Client: Which surface of the target does this binder cover? The target is an N-acetyltransferase domain-containing protein from Paracoccus, and the binder is a nanobody. These are the starting sequences.
Target: MLPLRLRAEHRDGPQSGMGLLARHPARFRLRGLNRPDAPLLAAHLLRLSPEDRRARFHGGMSESAINGYVNRIDWHGAYVFGTFIGGELRGVAELVPMGDGDAEIAVSVEPRFRHDGLGRLLVVAAMLAARRLGMARVVLDYLPRNTAMAALMKELGARTQFKGQVIEAVITLPARQEAGATEEA
Starting nanobody: QVQLQESGGGLVQAGGSLRLSCAASGRTFSIFGMGWFRQAPGKEREFVTAIFWSVGYTNYADSVKGRFTISRDNAKNTAYLQMNSLKPEDTAVYYCAGLFLVNRATGEHELYWGQGTQVTVSS

A model of the two together, with the target as the first chain:
Amino acid sequence: MLPLRLRAEHRDGPQSGMGLLARHPARFRLRGLNRPDAPLLAAHLLRLSPEDRRARFHGGMSESAINGYVNRIDWHGAYVFGTFIGGELRGVAELVPMGDGDAEIAVSVEPRFRHDGLGRLLVVAAMLAARRLGMARVVLDYLPRNTAMAALMKELGARTQFKGQVIEAVITLPARQEAGATEEA
Amino acid sequence: QVQLQESGGGLVQAGGSLRLSCAASGRTFSIFGMGWFRQAPGKEREFVTAIFWSVGYTNYADSVKGRFTISRDNAKNTAYLQMNSLKPEDTAVYYCAGLFLVNRATGEHELYWGQGTQVTVSS
């Protein structure tokens, strides 16, 4: 299954990271998603802006297209992570193996929650999961004007290059044995 | 099941320095990250800084960049905040926060908070 890419502008300013937690301290959760969470994932995707949905769903933006995408997820082999604020799913990262030891990370955060770093938390969680799975590299695409993502990729040591109208960032992961203290997300 | 204990707060003159510590104890599965937030009287709690535990990446609020430095000691499950060039505006209760894996089967992480330590910067 090819991952849909969310290229929404990441608006976590320089104070991002855990900033959102200051405003919503009591009900934050970060966890993996499984098949019973499919309706939550679909609802999250439907709450994205029209531009984000269009970019995410190549050629389609209908409710049926989003539901079809979610229904086709092979939850057995999928690595999907969610951030919850007050019990509601507000951000998602998907880690999708591409073959040859590579995996792609796609991330989406609802517009009202893009401030203060949920995207950053989700990318790091997916990257740590990729390391635990023994992946060699993770790949993200983003628009050149997405300065928050560019800053995050620089902090994570990504190599970047233009690929048409997007920037491709590639992060080389250390071998799983060298990452023995890595969180088991 | 995780407890966070802050230390190192106090009264200091403007331009001075303080070092806060936050030690995690109890049964922990693994640390995703730790950091500090602060709350001045009559204001909302705000983010100061955080460190992602295994990878060591750091993040700072604009208001403290260049003056504050977060670090960690993996062996002691302890985060440190070195605060230099302190200003009266830095006066607040400083709260340690940490995000910990609490359920390996589900991958669930929970956020824990310390009790807070007072930092007062006099002019």
């Amino acid at each position: 299954m090819l991952p849909l890419r969310l290229r929404a502008e990441h608006r976590d300013g320089p104070q991002s990271g855990m900033g959102l937690l200051a405003r919503h301290p009591a009900r934050f959760r970060l966890r993996g998603l499984n098949r019973p969470d499919a309706p939550l994932l679909a609802a999250h995707l439907l709450r994205l802006s029209p531009e984000d949905r269009r970019a995410r769903f190549h050629g389609g933006m209908s409710e049926s297209a989003i539901n079809g995408y979610v229904n086709r997820i092979d939850w057995h082999g999928a690595y999907v992570f969610g951030t919850f604020i007050g019990g509601e799913l507000r951000g998602v990262a998907e880690l999708v193996p591409m073959g040859d030891g590579d995996a792609e990370i796609a991330v989406s955060v609802e517009p009202r929650f893009r401030h203060d770093g949920l995207g950053r938390l989700l990318v790091v969680a997916a990257m740590l999961a990729a390391r635990r799975l023994g992946m060699a590299r993770v790949v993200l695409d983003y628009l050149p004007r997405n300065t928050a993502m560019a800053a995050l990729m620089k902090e994570l040591g990504a190599r970047t290059q233009f690929k048409g109208q997007v920037i491709e960032a590639v992060i080389t992961l250390p071998a799983r044995q060298e990452a023995g203290a890595t969180e088991e997300a | 099941q995780v407890q966070l204990q802050e230390s190192g707060g106090g009264l200091v003159q403007a331009g001075g320095s303080l070092r806060l510590s936050c030690a995690a104890s109890g049964r922990t599965f693994s640390i995703f990250g730790m950091g500090w937030f602060r709350q001045a009287p009559g204001k909302e709690r705000e983010f100061v800084t955080a460190i992602f535990w295994s990878v060591g990446y750091t993040n700072y609020a604009d208001s403290v960049k260049g003056r504050f430095t977060i670090s960690r000691d993996n062996a002691k499950n302890t985060a440190y905040l070195q605060m230099n060039s302190l200003k009266p505006e830095d006066t607040a209760v400083y709260y340690c926060a940490g995000l910990f894996l609490v359920n390996r089967a589900t991958g669930e992480h929970e956020l824990y908070w310390g009790q807070g330590t007072q930092v007062t910067v006099s002019s």

Consultant: It covers a greasy patch edged with positive charge. The target's Leu21, Leu121, Val124, Ala125 and Leu128 come from helices, Phe28 and Leu30 from a strand, and Arg29, Arg31, Arg120, Arg131 and Arg132 add charge around them. On the binder, numbered straight along its chain, Phe32 in CDR1 and Phe52 in CDR2 meet the helices, while CDR3 runs beside the strand. There, His109 pairs backbone to backbone with the target's Leu30, and Glu108 and Glu110 form salt bridges with Arg29. The structures and the effects on binding all come from a prediction model; they are reasonable guesses, and none has been measured.

Client: The first trial is Val55Glu, in the binder's CDR2. Val55 only grazes the target's Leu128 and Arg131. What does an acid do there?

Consultant: Predicted binding is unchanged, so the baseline stays as it is. Glu55 packs against Leu128 and forms a salt bridge with Arg131, but the whole pose shifts. The binder's Glu110 picks up Arg27, while Phe37 loses Leu21. Perhaps the shift offsets the new charge pairing; the contacts alone don't settle it.

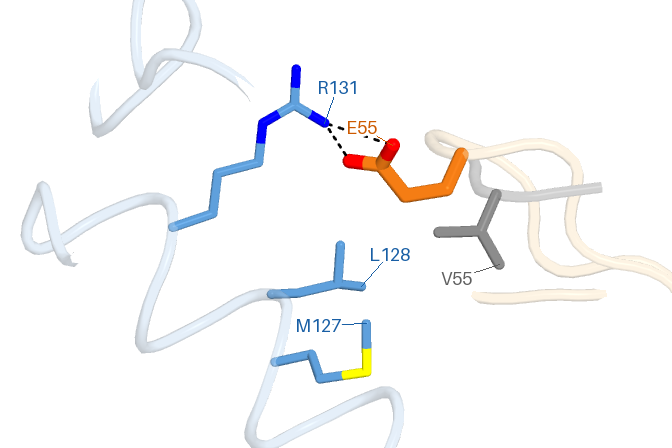
Val55Glu beside the target's Met127, Leu128 and Arg131, with the old side chain gray, the new one orange and the target blue. Dashes in these pictures mark polar contacts in a single prediction; the discussion ignores those that don't recur across predictions.

Client: The next trial joins two swaps, Phe32Lys in CDR1 and Leu101Arg in CDR3. Phe32 lies against the target's Leu30, Leu121, Val124, Ala125 and Leu128; Leu101 has no lasting contact. How does the pair fare?

Consultant: Predicted binding is greatly reduced, and the baseline is kept. The model no longer places the binder reliably, so there are no new contacts to read. A likely reason is that lysine brings charge to a spot lined with greasy side chains. Still, the two swaps came together, and this trial can't divide the blame.

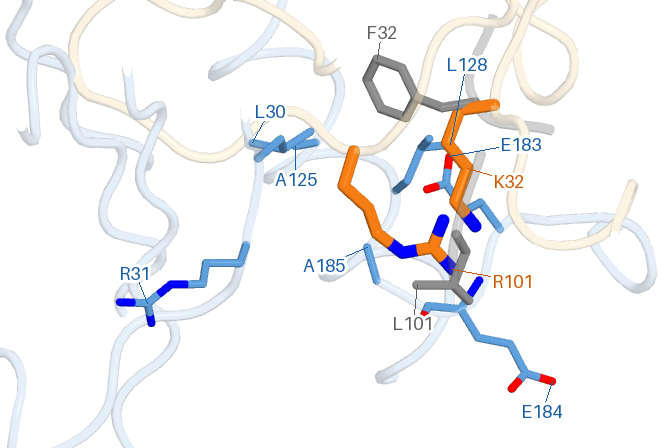
Phe32Lys and Leu101Arg laid onto the earlier design's pose, near the target's Leu30, Arg31, Ala125 and Leu128.

Client: Now Leu99Arg, in CDR3, where the leucine rests on the target's Phe28. Can arginine take its place?

Consultant: Here too, predicted binding is greatly reduced, and Leu99 remains in the baseline. The placement of the arginine variant is too uncertain to list contacts. Leucine suits a greasy neighbor such as Phe28; arginine's charge probably does not, especially with the target's own Arg29 nearby.

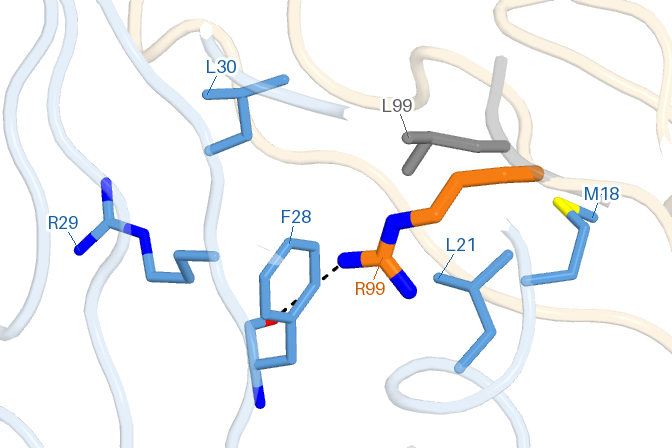
Leu99Arg near the target's Met18, Leu21, Phe28, Arg29 and Leu30.

Client: Another pair: Phe32Pro in CDR1 with Val55Ala in CDR2. Both new residues are uncharged. What happens?

Consultant: The pair leaves predicted binding greatly reduced, so neither swap is carried forward. Again the model finds no reliable placement. Proline is smaller than phenylalanine and has no aromatic ring, so it probably fills the space between Leu30 and the target's helices poorly. Alanine also trims a side chain that was only grazing the target, and the trial doesn't separate the two effects.

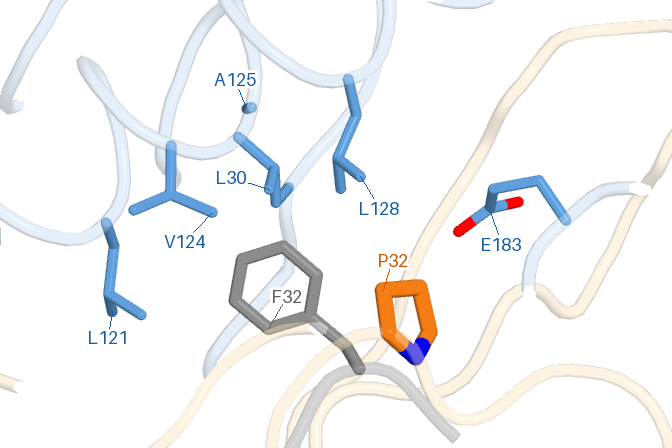
Phe32Pro near the target's Leu30, Leu121, Val124, Ala125 and Leu128.

Client: Then take Phe32Lys by itself, without the change at Leu101. Does it behave differently?

Consultant: No: predicted binding is greatly reduced by this swap alone, and the baseline keeps Phe32. The placement is unreliable once more. So lysine at position 32 is enough to cause a large predicted loss, which fits the idea that a charged chain is unwelcome on this greasy patch.

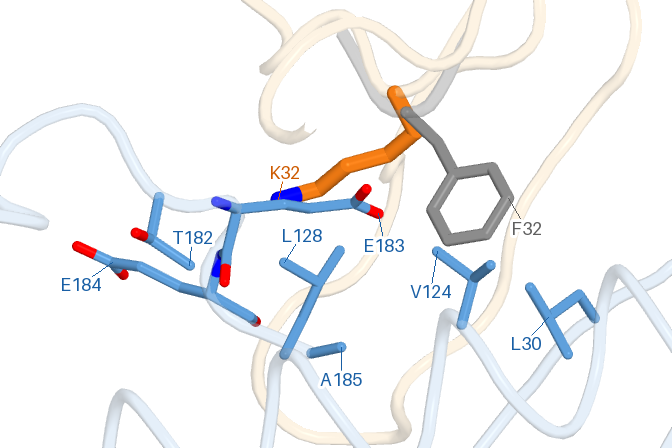
Phe32Lys alone, laid onto the earlier design's pose, near the target's Leu30, Val124 and Leu128.

Client: Next door is Gly33, also in CDR1, which has no side chain to offer and no lasting contact. The trial is Gly33Phe. Is there room for a large ring?

Consultant: There appears to be, and predicted binding is improved. Phe33 packs against the target's Met18, Leu21 and Leu121. Nearby, the binder's Phe52 gains Met18 and Trp113 gains Leu21. The likely reason is simple: a bulky greasy side chain now covers greasy target surface that glycine left untouched. The baseline now carries Phe33.

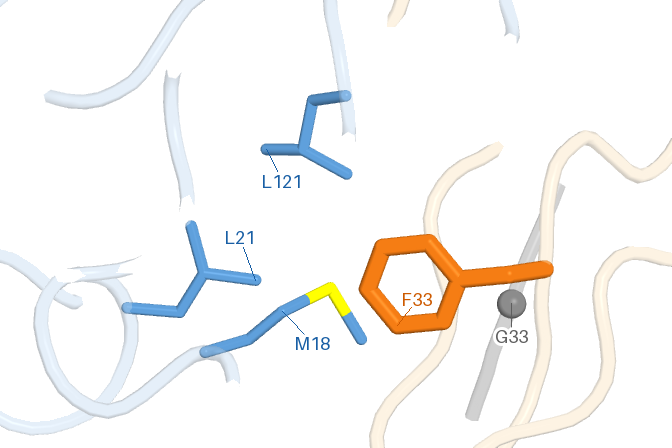
Gly33Phe with the target's Met18, Leu21 and Leu121.

Client: Leu111Ile is a subtle one. This CDR3 leucine packs on the target's Leu21 and Pro25, and isoleucine is just as greasy. Does the shape matter?

Consultant: It seems to, because predicted binding is reduced and Leu111 stays. Ile111 still meets Leu21 but loses Pro25. The side chain of His109 gains a hydrogen bond to the backbone of the target's Leu30, which evidently doesn't make up the difference. With size and greasiness so alike, the changed branching is the plausible cause.

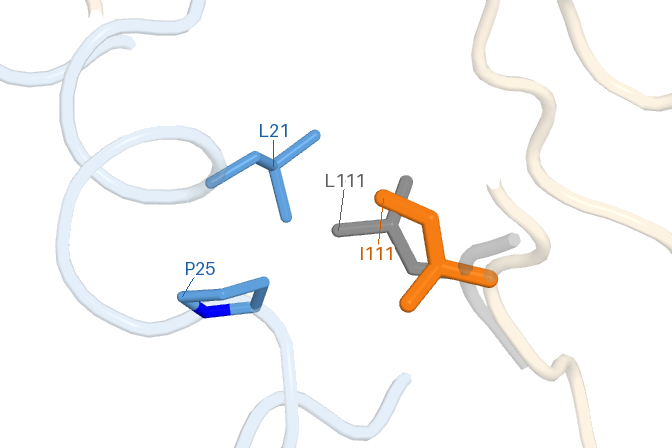
Leu111Ile beside the target's Leu21 and Pro25.

Client: Here are two swaps at once: Ser30Met in CDR1 and Tyr57Ser in CDR2. Ser30 touches nothing steadily, whereas Tyr57 hydrogen-bonds to the target's Arg120 and Glu155 and also packs on Leu156. What is the net effect?

Consultant: Predicted binding is unchanged, and the baseline keeps both original residues. Met30 packs on the target's Arg132, while Ser57, much smaller than tyrosine, has only faint contact with Arg120, Glu155 and Leu156. Phe32 gains Leu121, but Glu108 comes away from Arg31, Glu110 from Arg29 and Leu111 from Leu21. The binder's Arg104 also ends up near Arg132, like charge facing like. A gain at one site may be hiding a loss at the other, but only separate swaps could show that.

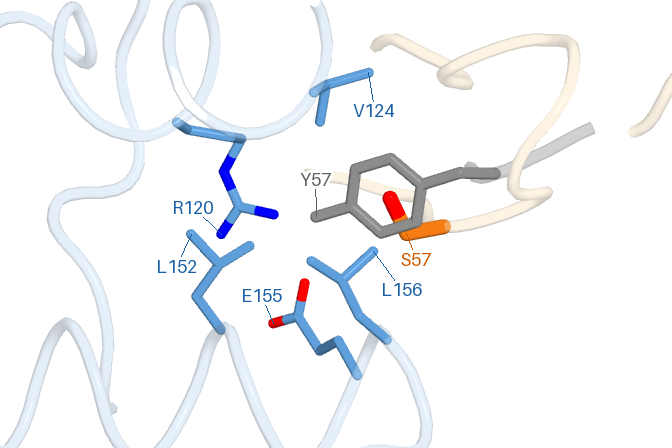
Tyr57Ser, one half of the pair, near the target's Arg120, Glu155 and Leu156.

Client: In CDR3, Gly107 skims the target's Leu30, Arg31 and Gly32. The trial is Gly107Phe. Does a ring help here as well?

Consultant: Not by this prediction: predicted binding is unchanged, and the glycine is retained. Phe107 does pack on Arg31, Gly32, Phe81 and Ala125 of the target. In exchange, Glu110 loses its packing on Arg29, and Arg104 sits near the like-charged Arg132. Those costs may cancel the added contact.

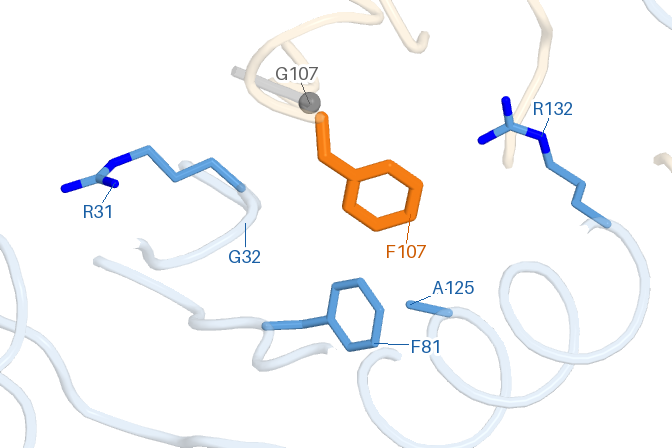
Gly107Phe among the target's Arg31, Gly32, Phe81 and Ala125.

Client: Back to CDR1 with Phe32Met. In the current baseline Phe32 packs on the target's Leu30, Val124, Ala125 and Leu128. Is a greasy but non-aromatic chain good enough?

Consultant: Not quite. Predicted binding is reduced, though less severely than with lysine, and Phe32 stays. Met32 holds on to Ala125 and Leu128 but gives up Leu30 and Val124, and Glu110 loses its packing on Arg29. Methionine keeps the greasy character; what it probably lacks is the breadth of the aromatic ring.

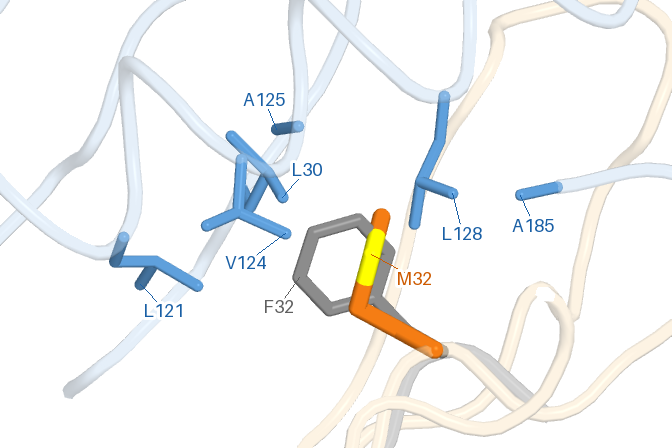
Phe32Met near the target's Leu30, Val124, Ala125 and Leu128.

Client: Thr106Val is another CDR3 swap. Thr106 pairs backbone to backbone with the target's Gly32. Does its side chain count?

Consultant: Little, it seems: predicted binding is unchanged, and the threonine stays. Val106 keeps the same backbone pairing, as one might expect when the contact doesn't depend on the side chain. His109 also gains a side-chain hydrogen bond to the backbone of Leu30, with no visible benefit.

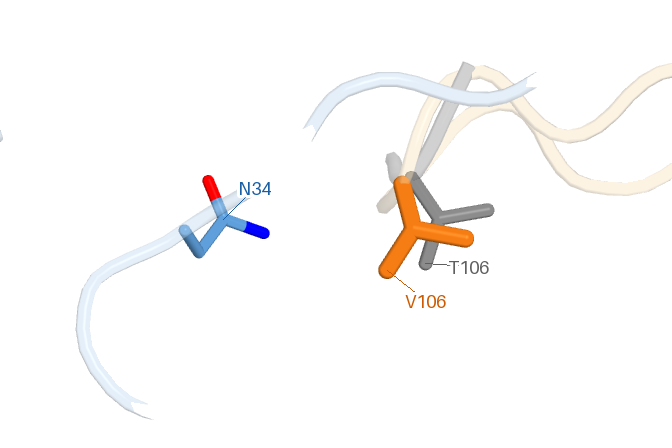
Thr106Val, with the target's Asn34 drawn.

Client: What about Trp53Tyr in CDR2? The tryptophan has no steady partner on the target.

Consultant: That one also leaves predicted binding unchanged, so Trp53 remains. Tyr53 packs on the target's Thr182, Val55 reaches Met127 and Tyr57 reaches Val124, but Phe52 lets go of Arg120. The contacts are reshuffled, and they don't show why the result is so even.

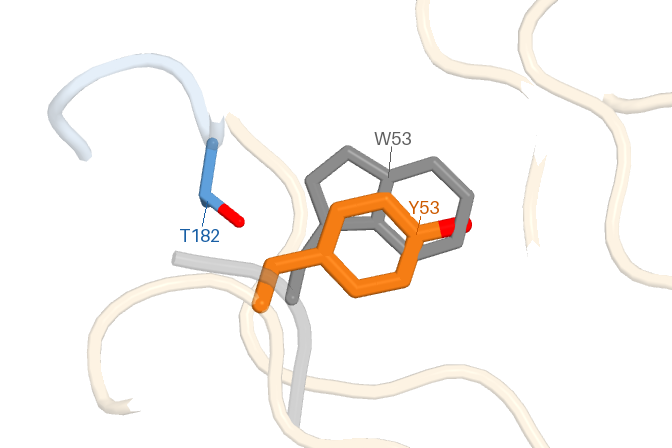
Trp53Tyr beside the target's Thr182.

Client: Position 30 returns, this time as Ser30Asp alone. Could an acid use the positive charge nearby?

Consultant: It does find a partner, yet predicted binding is unchanged and Ser30 is kept. Asp30 forms a salt bridge with the target's Arg132. Elsewhere, Asp62 packs on Gln15, and the side chain of His109 hydrogen-bonds to the backbone of Leu30. Perhaps this salt bridge lies where it adds little; the contacts don't say.

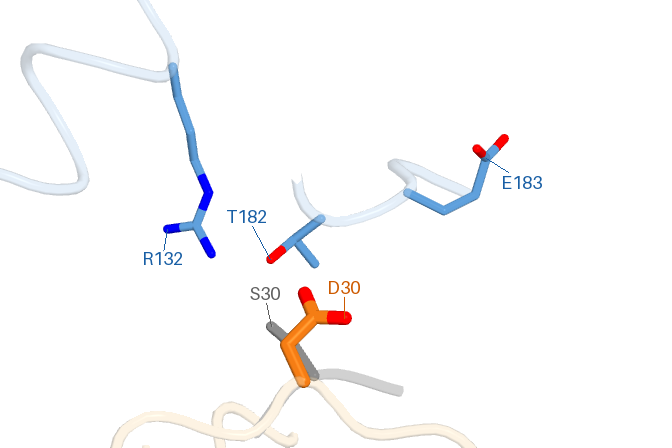
Ser30Asp near the target's Arg132, Thr182 and Glu183.

Client: Ser54Glu also adds an acid, now in CDR2. Ser54 uses its backbone to hydrogen-bond to the target's Arg131 and packs on Glu183. Does this site respond differently?

Consultant: It does: predicted binding is improved, and Glu54 joins the baseline. The new side chain packs on Leu128 and forms salt bridges with both Arg131 and Arg132. Tyr57 gains Val124, though Glu110 loses its packing on Arg29. A negative charge facing two arginines is the likely source of the gain.

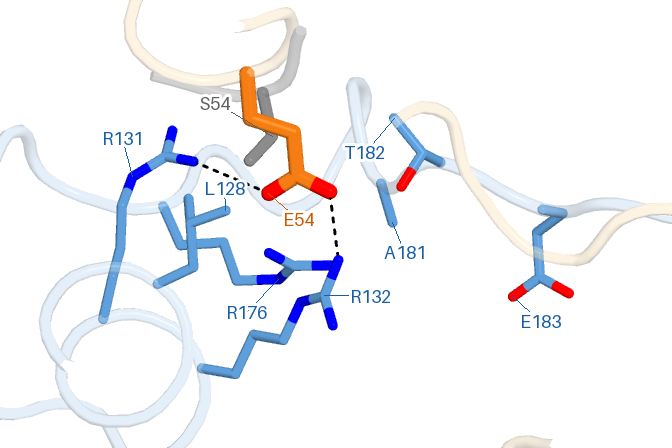
Ser54Glu facing the target's Leu128, Arg131 and Arg132.

Client: His109Tyr is next, in CDR3. The histidine pairs with the backbone of the target's Leu30 and packs on it. Does tyrosine preserve that?

Consultant: Yes, and predicted binding is unchanged, so the baseline keeps His109. Tyr109 makes the same backbone pairing and the same packing on Leu30. Both are flat rings, which probably explains why one can stand in for the other.

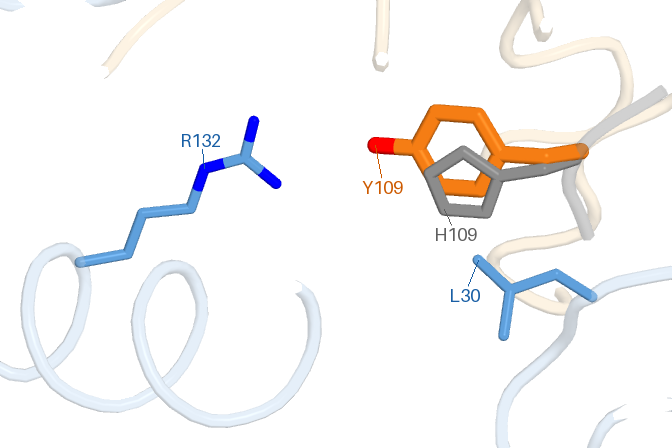
His109Tyr beside the target's Leu30 and Arg132.

Client: Now a pair: Val55Leu in CDR2 and Thr106Arg in CDR3. Val55 barely reaches the target's Leu128, and Thr106 still has its backbone pairing with Gly32. What do they do together?

Consultant: Predicted binding is improved, and both swaps enter the baseline. Leu55 packs on the target's Met127, Leu128, Arg131 and Pro174, far more than valine managed. Arg106 keeps the backbone pairing but sits near Arg31, a like charge. Glu110 regains its packing and salt bridge with Arg29, and Tyr57 trades Arg120 and Val124 for Met127. The longer greasy leucine is the more obvious contributor, but no trial isolates it from Thr106Arg.

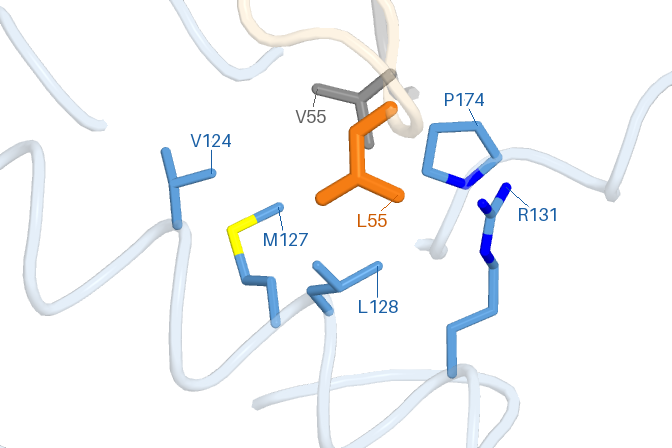
Val55Leu, one half of the pair, among the target's Met127, Leu128, Arg131 and Pro174.

Client: The last trial revisits CDR1 with Phe33Met. Does Phe33 need to be aromatic?

Consultant: Apparently not strictly: predicted binding is unchanged, and Phe33 stays. Met33 keeps Met18 but loses Leu21 and Leu121. Leu99 swaps Leu30 for Leu121, and Leu111 gains Pro25, while Glu108 loses its packing on Arg29 and Glu110 its salt bridge there. The neighbors' gains may offset the losses.

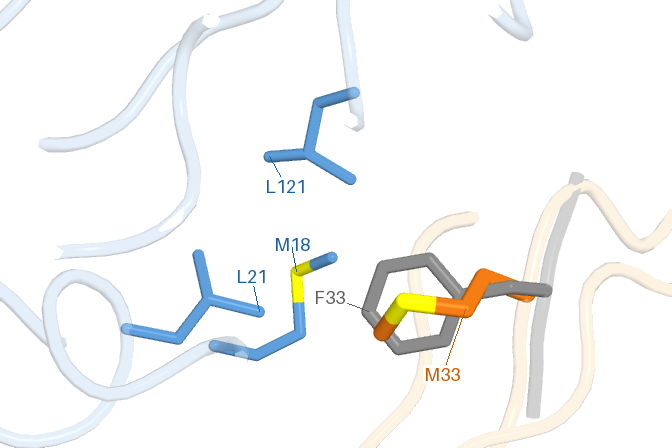
Phe33Met near the target's Met18, Leu21 and Leu121.

Client: So which design is best overall?

Consultant: It is the baseline with Gly33Phe, Ser54Glu, Val55Leu and Thr106Arg. Compared with the start, its predicted binding is greatly improved.
Final nanobody: QVQLQESGGGLVQAGGSLRLSCAASGRTFSIFFMGWFRQAPGKEREFVTAIFWELGYTNYADSVKGRFTISRDNAKNTAYLQMNSLKPEDTAVYYCAGLFLVNRARGEHELYWGQGTQVTVSS

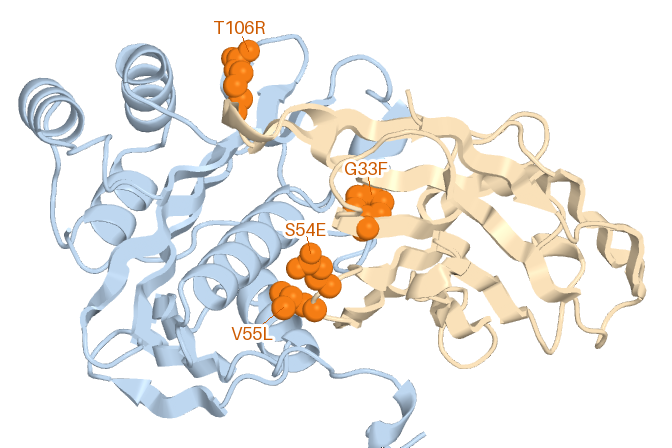
The whole final complex, with the target pale blue, the binder pale orange and the side chains changed from the start shown as orange spheres.

Client: What, then, does this target want from a binder?

Consultant: The predictions favor greasy side chains over the central patch, with acids placed toward its arginines. Position 32 is the most demanding one tested: phenylalanine is favored, methionine is weaker, and lysine is a large step down. Proline also fails there, though only in a pair. At 33, a large greasy residue is favored over glycine, and methionine does as well as phenylalanine.

In CDR3, the predictions favor leucine at 99, facing Phe28, and warn against arginine. They also favor leucine over isoleucine at 111, by Leu21 and Pro25.

For charge, glutamate at 54 is the clearest gain, facing Arg131 and Arg132. But a new salt bridge is no guarantee: acids at 30 and 55 form one without a predicted benefit. Glu108 and Glu110 meet Arg29 in the final design and look worth keeping, though neither is tested directly. Leucine at 55 looks promising for its broad packing, with the caution that it arrived alongside arginine at 106.

Other positions seem more forgiving. Valine at 106, tyrosine at 109 or 53, and phenylalanine at 107 all leave predicted binding unchanged. The changes to avoid first are those that put a positive charge on the greasy patch or shrink the side chain that fills its center.